# Interface mutations in a minibinder for a ParE-like toxin

The target is a bacterial ParE-like toxin domain-containing protein.

Target sequence: MHYTTRRFWKCYDDLPPQVQETADQCYELLKADPSHPSLHFKKIGKKYWSVRAGLDYRALGVEVESGISWFWIGTHAEYDKLIGKL

Starting minibinder sequence: MSFIYYLLLVDKIYGYNVIEQYDDEQLDEIERLIEEYEKQGFSDDEIVKKLYEYIKNNMKPLP

Co-folded model of the target and the binder:
């Protein structure tokens, strides 16, 4: 199962409208075909997961008991700062 | 640094996943604490330690 947090939607609201549209399509694709190569759906460390939302954006989720809770979406540059220092 | 960055570090260093255990109001409080610690000029490592101690001592996780 996939869940989204209030914090995720705060991040989402700051995105340009065209990126929001891409993120929506990415979420539908993730639900329908999680192995789709454009998603780059992959595990980061023990409990985190990431997907691509278009070329320049990434989303992060954390494993919960019943699935993945998506808590952040932002630019690839911000993603690199978050992940690269960990 | 961003709010999420510090929470990821708390999990890495202390093994304590704040993002999944606390509600939105509690996460908002943690965000305000991070902003205050940054204003005081604490380093990233000091902020992470202070956050973990504050959360463990002052906040009850979701059941």
């Amino acid at each position: 199962m996939h869940y989204t947090t209030r914090r995720f939607w705060k991040c989402y609201d700051d995105l340009p409208p065209q990126v929001q549209e891409t993120a929506d399509q990415c979420y539908e694709l993730l639900k329908a075909d999680p192995s789709h190569p454009s998603l780059h759906f992959k595990k980061i460390g023990k409990k985190y997961w990431s997907v691509r939302a278009g070329l320049d954006y990434r989303a992060l989720g954390v494993e919960v008991e019943s699935g993945i809770s998506w808590f952040w979406i932002g630019t690839h540059a911000e993603y690199d700062k978050l992940i690269g220092k960990l | 640094m961003s709010f999420i960055y510090y929470l990821l570090l708390v999990d890495k260093i202390y093994g304590y996943n704040v993002i999944e255990q606390y509600d939105d109001e509690q996460l908002d409080e943690i965000e305000r604490l991070i902003e205050e610690y940054e204003k005081q000029g604490f380093s990233d490592d000091e902020i992470v330690k202070k956050l973990y101690e504050y959360i463990k001592n002052n906040m009850k996780p979701l059941p």

None of these binders has been made or assayed, so every structure and effect on binding is a prediction.

## The binder's first two helices

The mutant D28S+E31K is disfavored by the calculation relative to the starting design, which remains the baseline. It removes two carboxylates from helix 2 and adds a positive charge. Neither sequence is placed on the target with confidence, so there are no contacts to explain the difference.

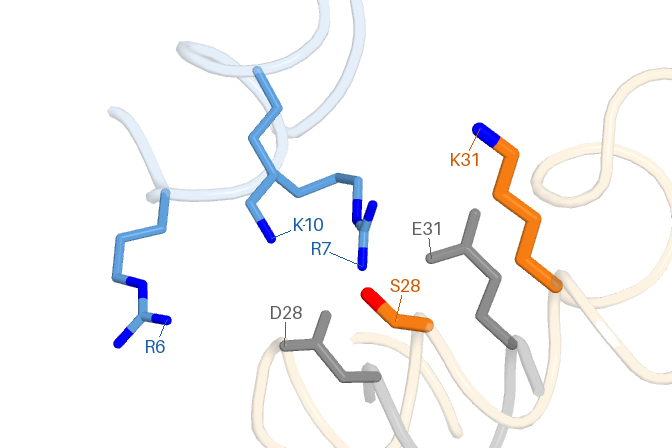
D28S+E31K near target R6, R7 and K10, with old side chains in gray, new ones in orange and target residues in blue, as in all close-ups. The close-ups each come from a single predicted structure, whose polar contacts are dashed; a bond that most other predictions lack is treated as absent in the text.

Y5W+E25D yields a predicted gain and becomes the baseline. The binder now has a well-defined placement, in which W5 of helix 1 rests against target L82 and K85, and D25 of helix 2 forms a salt bridge with target R6. The broad indole plausibly covers the leucine and the lysine's aliphatic stem better than tyrosine does, although either mutation could account for the gain.

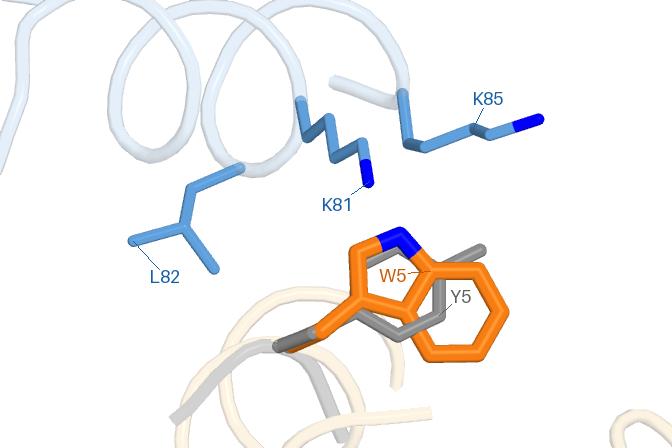
Y5W with target K81, L82 and K85.

I4M produces a predicted loss. In the baseline, I4 of helix 1 nestles against target F71 and L82, whereas the mutant cannot be positioned reliably. Methionine is also hydrophobic, so the result suggests that shape matters here: a compact, branched side chain may fit where a long, flexible one does not.

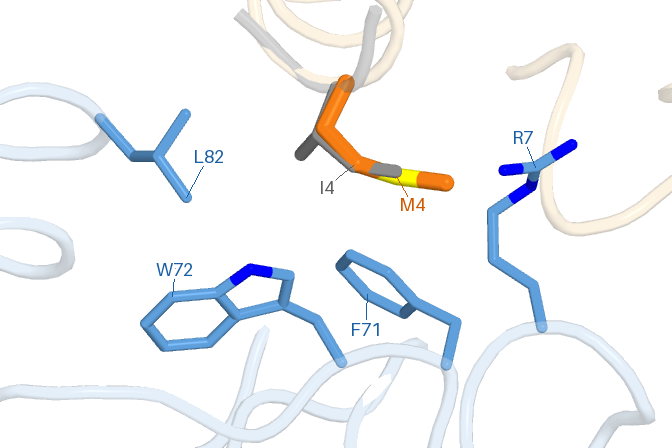
I4M with target R7, F71, W72 and L82.

The calculation disfavors W5R+D11A, and the placement again becomes uncertain. Helix 1 gives up both the indole lying on target L82 and K85 and the aspartate that touches and hydrogen-bonds to target Y48. Alanine's side chain cannot make that bond, and arginine may be unwelcome beside a lysine, but the two effects are not separated.

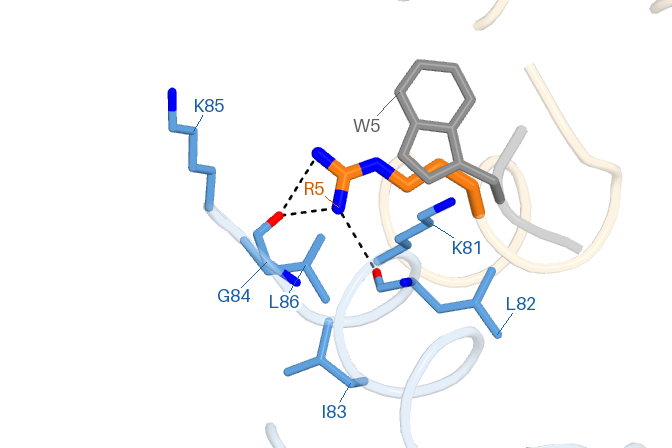
W5R with target residues K81 through L86.

For F3Y+E31R, the predicted loss is large. Both original residues engage target R7, with F3 of helix 1 lying against it and E31 of helix 2 pairing with its charge. The mutant has no dependable bound arrangement. Repulsion between two arginines is a likely cause, though the hydroxyl added at position 3 may contribute.

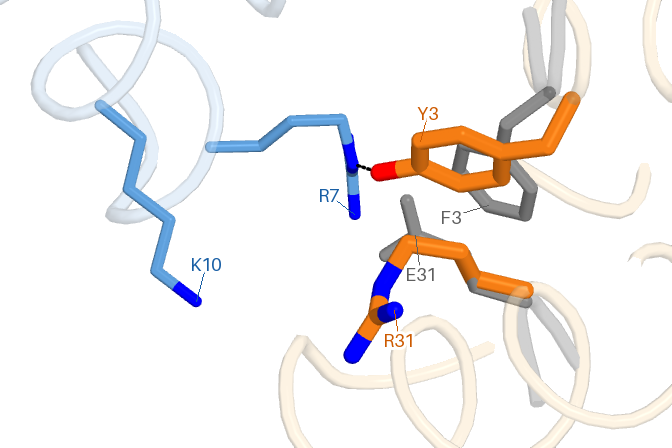
F3Y+E31R with target R7 and K10.

## The connecting loop and its flanking helices

I19S is strongly disfavored by the calculation. I19 lies in the loop between helices 1 and 2 and leans on target F71, while the serine mutant has no clear position on the target. Since this is a single mutation, it argues that the aromatic ring needs a hydrophobic partner here, which a small, polar serine cannot supply.

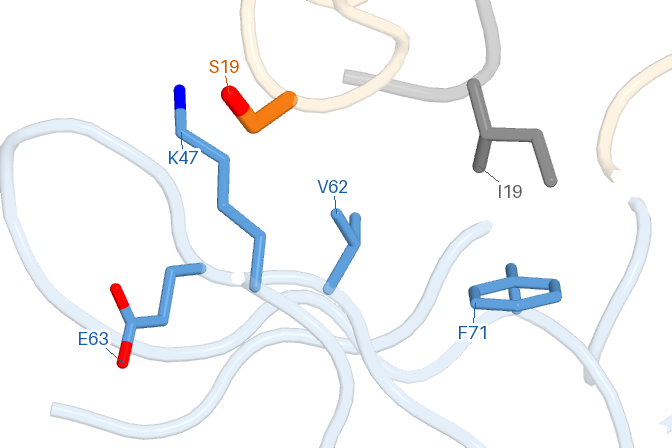
I19S, overlaid on the baseline's pose, with target K47, V62, E63 and F71.

With L9Y+E20W comes a predicted loss. L9 of helix 1 only grazes target K85, whereas E20 in the loop lies along target K47 and forms a salt bridge with it. With bulky aromatics at both positions, no reliable complex emerges. Crowding at either site or the missing charge pair could be responsible.

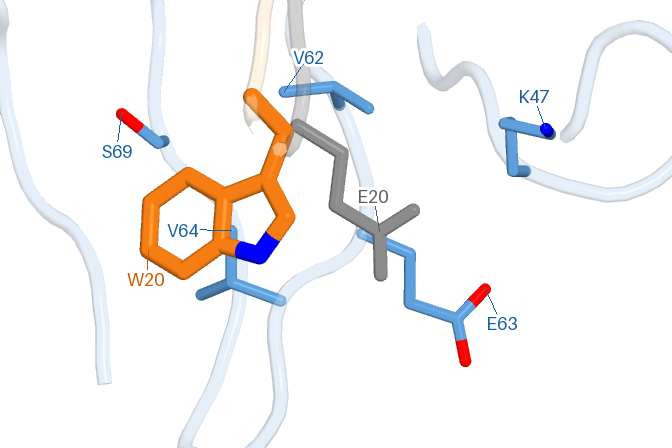
E20W with target K47, V62, E63, V64 and S69.

M1Q+E20A is favored by the calculation and is adopted as the baseline. Position 1 has no persistent target contact before or after. At position 20, the salt bridge and packing with target K47 give way to an alanine methyl against target V62, while binder K12 loses touch with target L86. The salt bridge is evidently dispensable, and a small nonpolar group may suit the valine, although M1Q could share the credit.

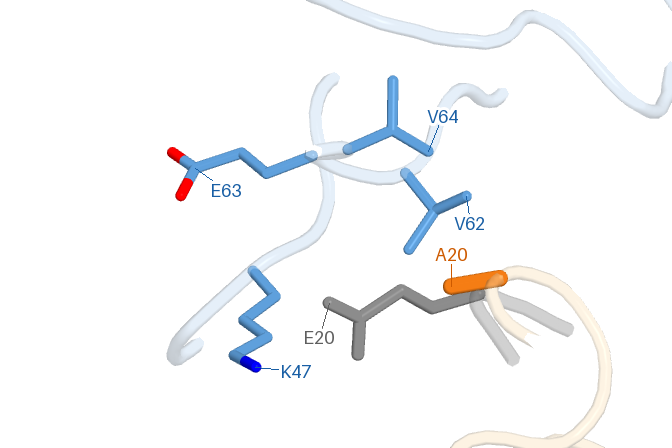
E20A with target K47, V62, E63 and V64.

A20P+E31D leads to a large predicted loss. Local contacts survive: P20 still meets target V62, and D31 keeps the salt bridge to target R7 while also packing against it. Elsewhere, binder D11 stops packing on target Y48, and binder D24 loses a hydrogen bond to the backbone of target R6. A constrained loop or a shorter acid may pull the binder slightly out of position.

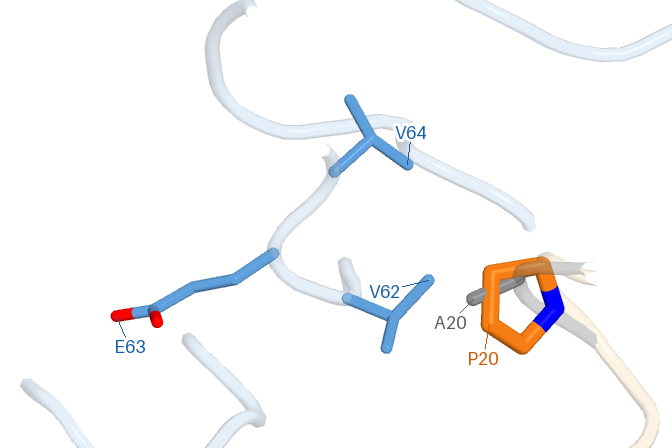
A20P with target V62, E63 and V64.

The single mutation D24M also carries a large predicted loss. D24 of helix 2 sits against target R6 and hydrogen-bonds with it, through both its own backbone and the target's. M24 keeps none of this and touches target R7 instead. The aspartate probably fixes this end of the helix through a precise polar fit that a greasy side chain cannot reproduce.

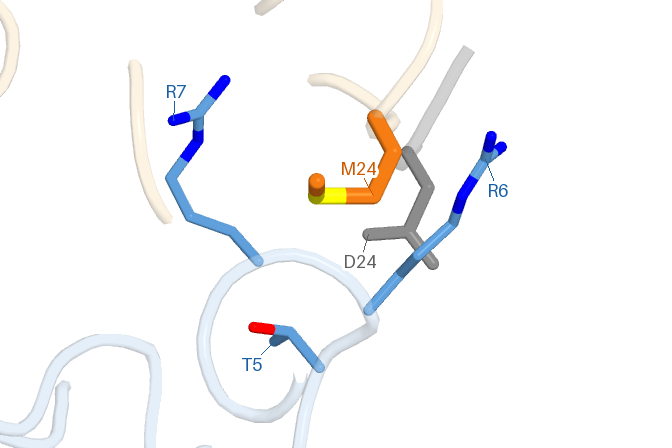
D24M with target T5, R6 and R7.

N17P brings a predicted gain and joins the baseline. In the loop, N17 merely brushes target K47, Y48 and V62, whereas P17 settles against target K47. The proline ring offers a nonpolar surface to the lysine's stem, and its restricted backbone may also help hold the loop in its bound shape.

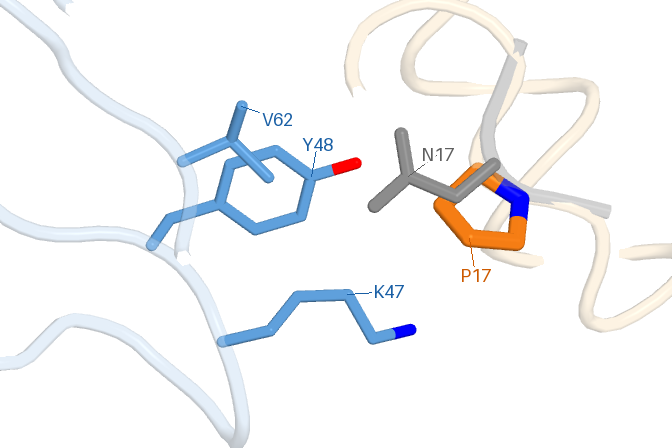
N17P with target K47, Y48 and V62.

The calculation strongly disfavors I4S+L8E. In the baseline, I4 contacts target R7, F71 and L82, and L8, one helical turn away, contacts target Y48, L82 and L86. The mutant lacks a trustworthy placement. Putting a hydroxyl and a carboxylate against this largely nonpolar patch probably sacrifices packing and makes burial costly, though the share of each mutation is unknown.

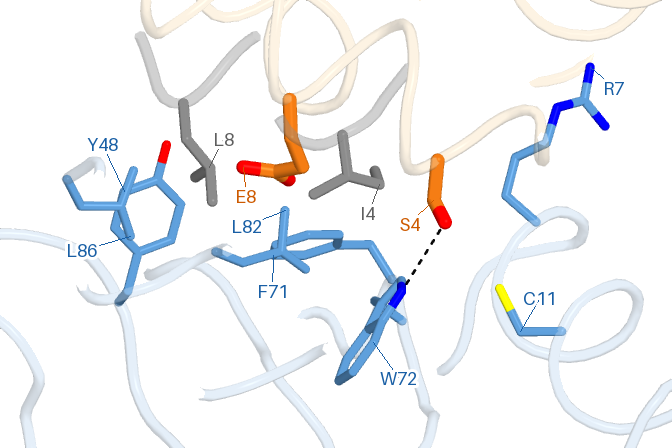
I4S+L8E with target R7, C11, Y48, F71, W72, L82 and L86.

D24F+D25E results in a large predicted loss. The baseline grips target R6 through the hydrogen bonds of D24 and the salt bridge of D25, but the mutant's position is left unresolved. Like methionine, phenylalanine cannot replace the polar side chain at position 24, which may be explanation enough. E25 retains its charge, and the effect of its extra length is not isolated.

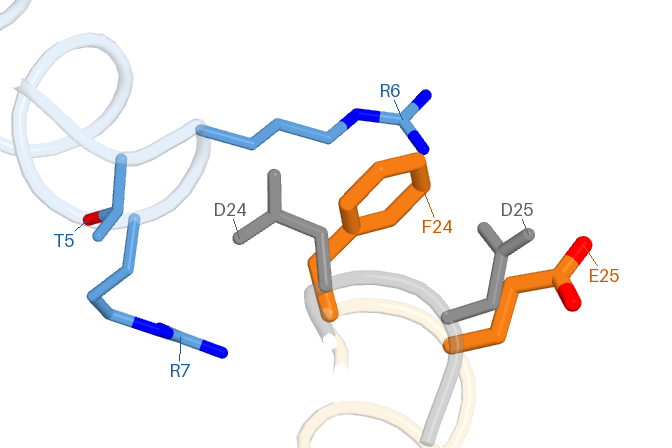
D24F+D25E with target T5, R6 and R7.

## The body of the binder and the rim of the interface

Y37W is disfavored by the calculation. Neither aromatic residue at this helix 2 position makes lasting contact with the target, and the only change at the interface is that binder K12 regains its contact with target L86. The contacts do not explain the loss, which might arise from fitting a larger ring into the binder's own fold.

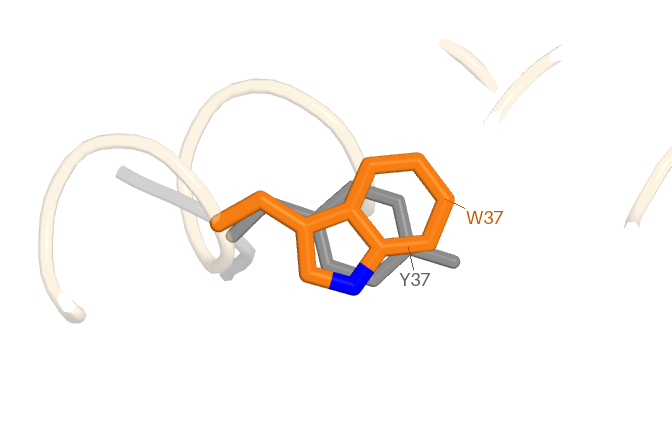
Y37W, with no target residue close enough to be drawn.

Y14F incurs a large predicted loss. This helix 1 position stays clear of the target in both forms, yet removing the hydroxyl rearranges the interface. Binder K12 picks up target L86, and binder P17 and I19 pick up target V62. Meanwhile, binder I4 leaves target R7, binder D11 loses a salt bridge to target K47, and binder D24 loses a hydrogen bond to the backbone of target R6. The hydroxyl may help organize the binder so that these contacts can form together.

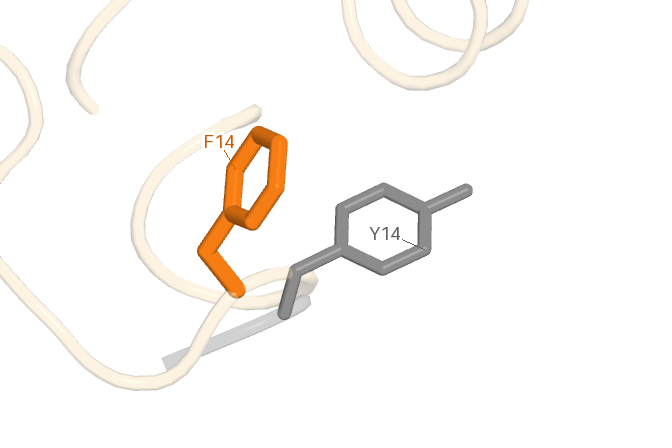
Y14F, with no target residue close enough to be drawn.

I34M+F42Y gives a predicted gain and is carried forward as the baseline. Position 34 lies in helix 2 and position 42 in the loop beyond it, and neither holds a steady target contact before or after. Any benefit is presumably indirect, perhaps through the binder's own packing, and cannot be assigned to one mutation.

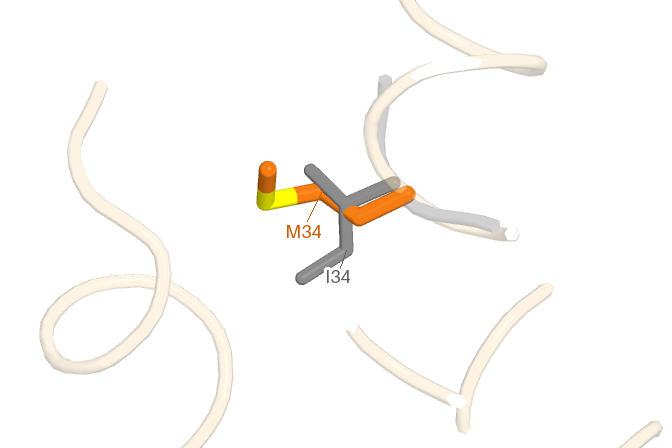
I34M, with no target residue close enough to be drawn.

V18L+I30L is heavily disfavored by the calculation. Loop position 18 and helix 2 position 30 do not engage the target in either sequence, so contacts offer no explanation. Both mutations replace a β-branched side chain with leucine, which could disturb internal packing despite the similar chemistry.

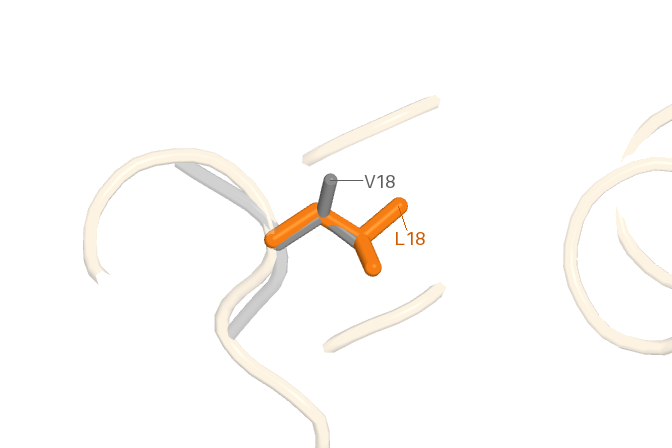
V18L, with no target residue close enough to be drawn.

For I13L+V18L, the calculation likewise returns a large loss. Position 13 in helix 1, like position 18, has no sustained target contact with either side chain. V18L is common to this mutant and the previous one, suggesting that the loop accommodates leucine poorly here, but it is never tested alone.

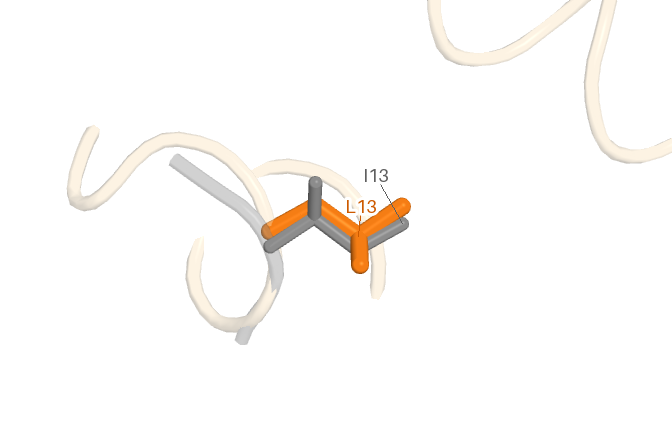
I13L, with no target residue close enough to be drawn.

I19L+E31K amounts to a predicted loss. L19 preserves the loop's contact with target F71, whereas K31 only skims target R7, with which E31 forms a salt bridge. The charge reversal is the more apparent cause, in line with the earlier mutants bearing a basic residue at this position, although a poorer fit of leucine is not excluded.

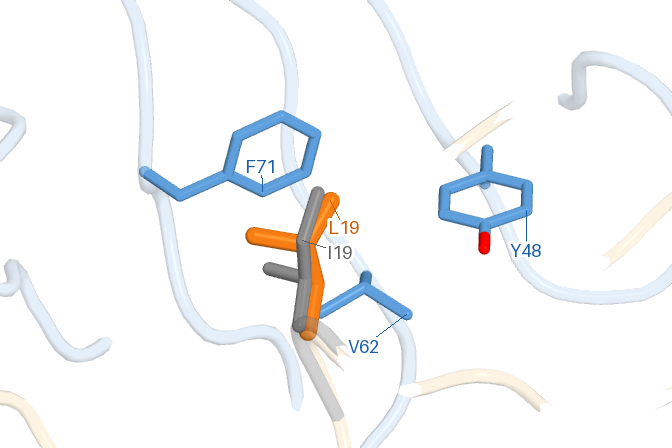
I19L with target Y48, V62 and F71.

## The interface as a whole

The best design combines M1Q, Y5W, N17P, E20A, E25D, I34M and F42Y. The calculation favors it over the starting design by a wide margin and models its interface with confidence.

Final minibinder sequence: QSFIWYLLLVDKIYGYPVIAQYDDDQLDEIERLMEEYEKQGYSDDEIVKKLYEYIKNNMKPLP

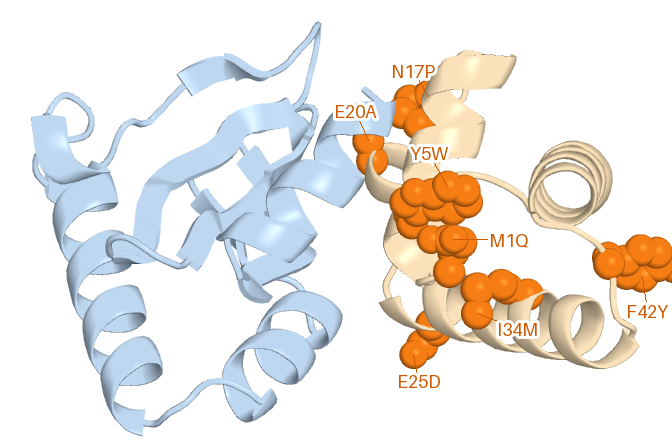
The final complex, with the target in pale blue, the binder in pale orange and side chains that differ from the start as orange spheres.

The predictions favor a binder that covers the target's hydrophobic patch with well-fitting nonpolar side chains. Binder I4 and I19 meet target F71, while binder I4, W5 and L8 converge on target L82. L8 also reaches target Y48 and L86, and the W5 ring extends over target K81 and K85. Around this patch, compact loop residues are preferred, with P17 against target K47 and A20 against target V62. Binder D11 and Q1 add hydrogen bonds to target Y48 and K81, respectively, and binder K12 rests on target K85.

Target R6 and R7 call for acidic partners from helix 2. Binder D24 hydrogen-bonds with R6, D25 forms a salt bridge with R6, D28 bridges both arginines, and E31 pairs with R7, against which binder F3 also packs.

The predictions argue most directly against serine at binder position 19, methionine at position 4 and a nonpolar residue at position 24. Evidence from paired mutations also weighs against polar residues at positions 4 and 8, arginine at position 5, tryptophan or proline at position 20, and a basic or shortened side chain at position 31. Away from the interface, the calculation favors keeping binder Y14, Y37 and probably V18, where even conservative replacements accompany predicted losses.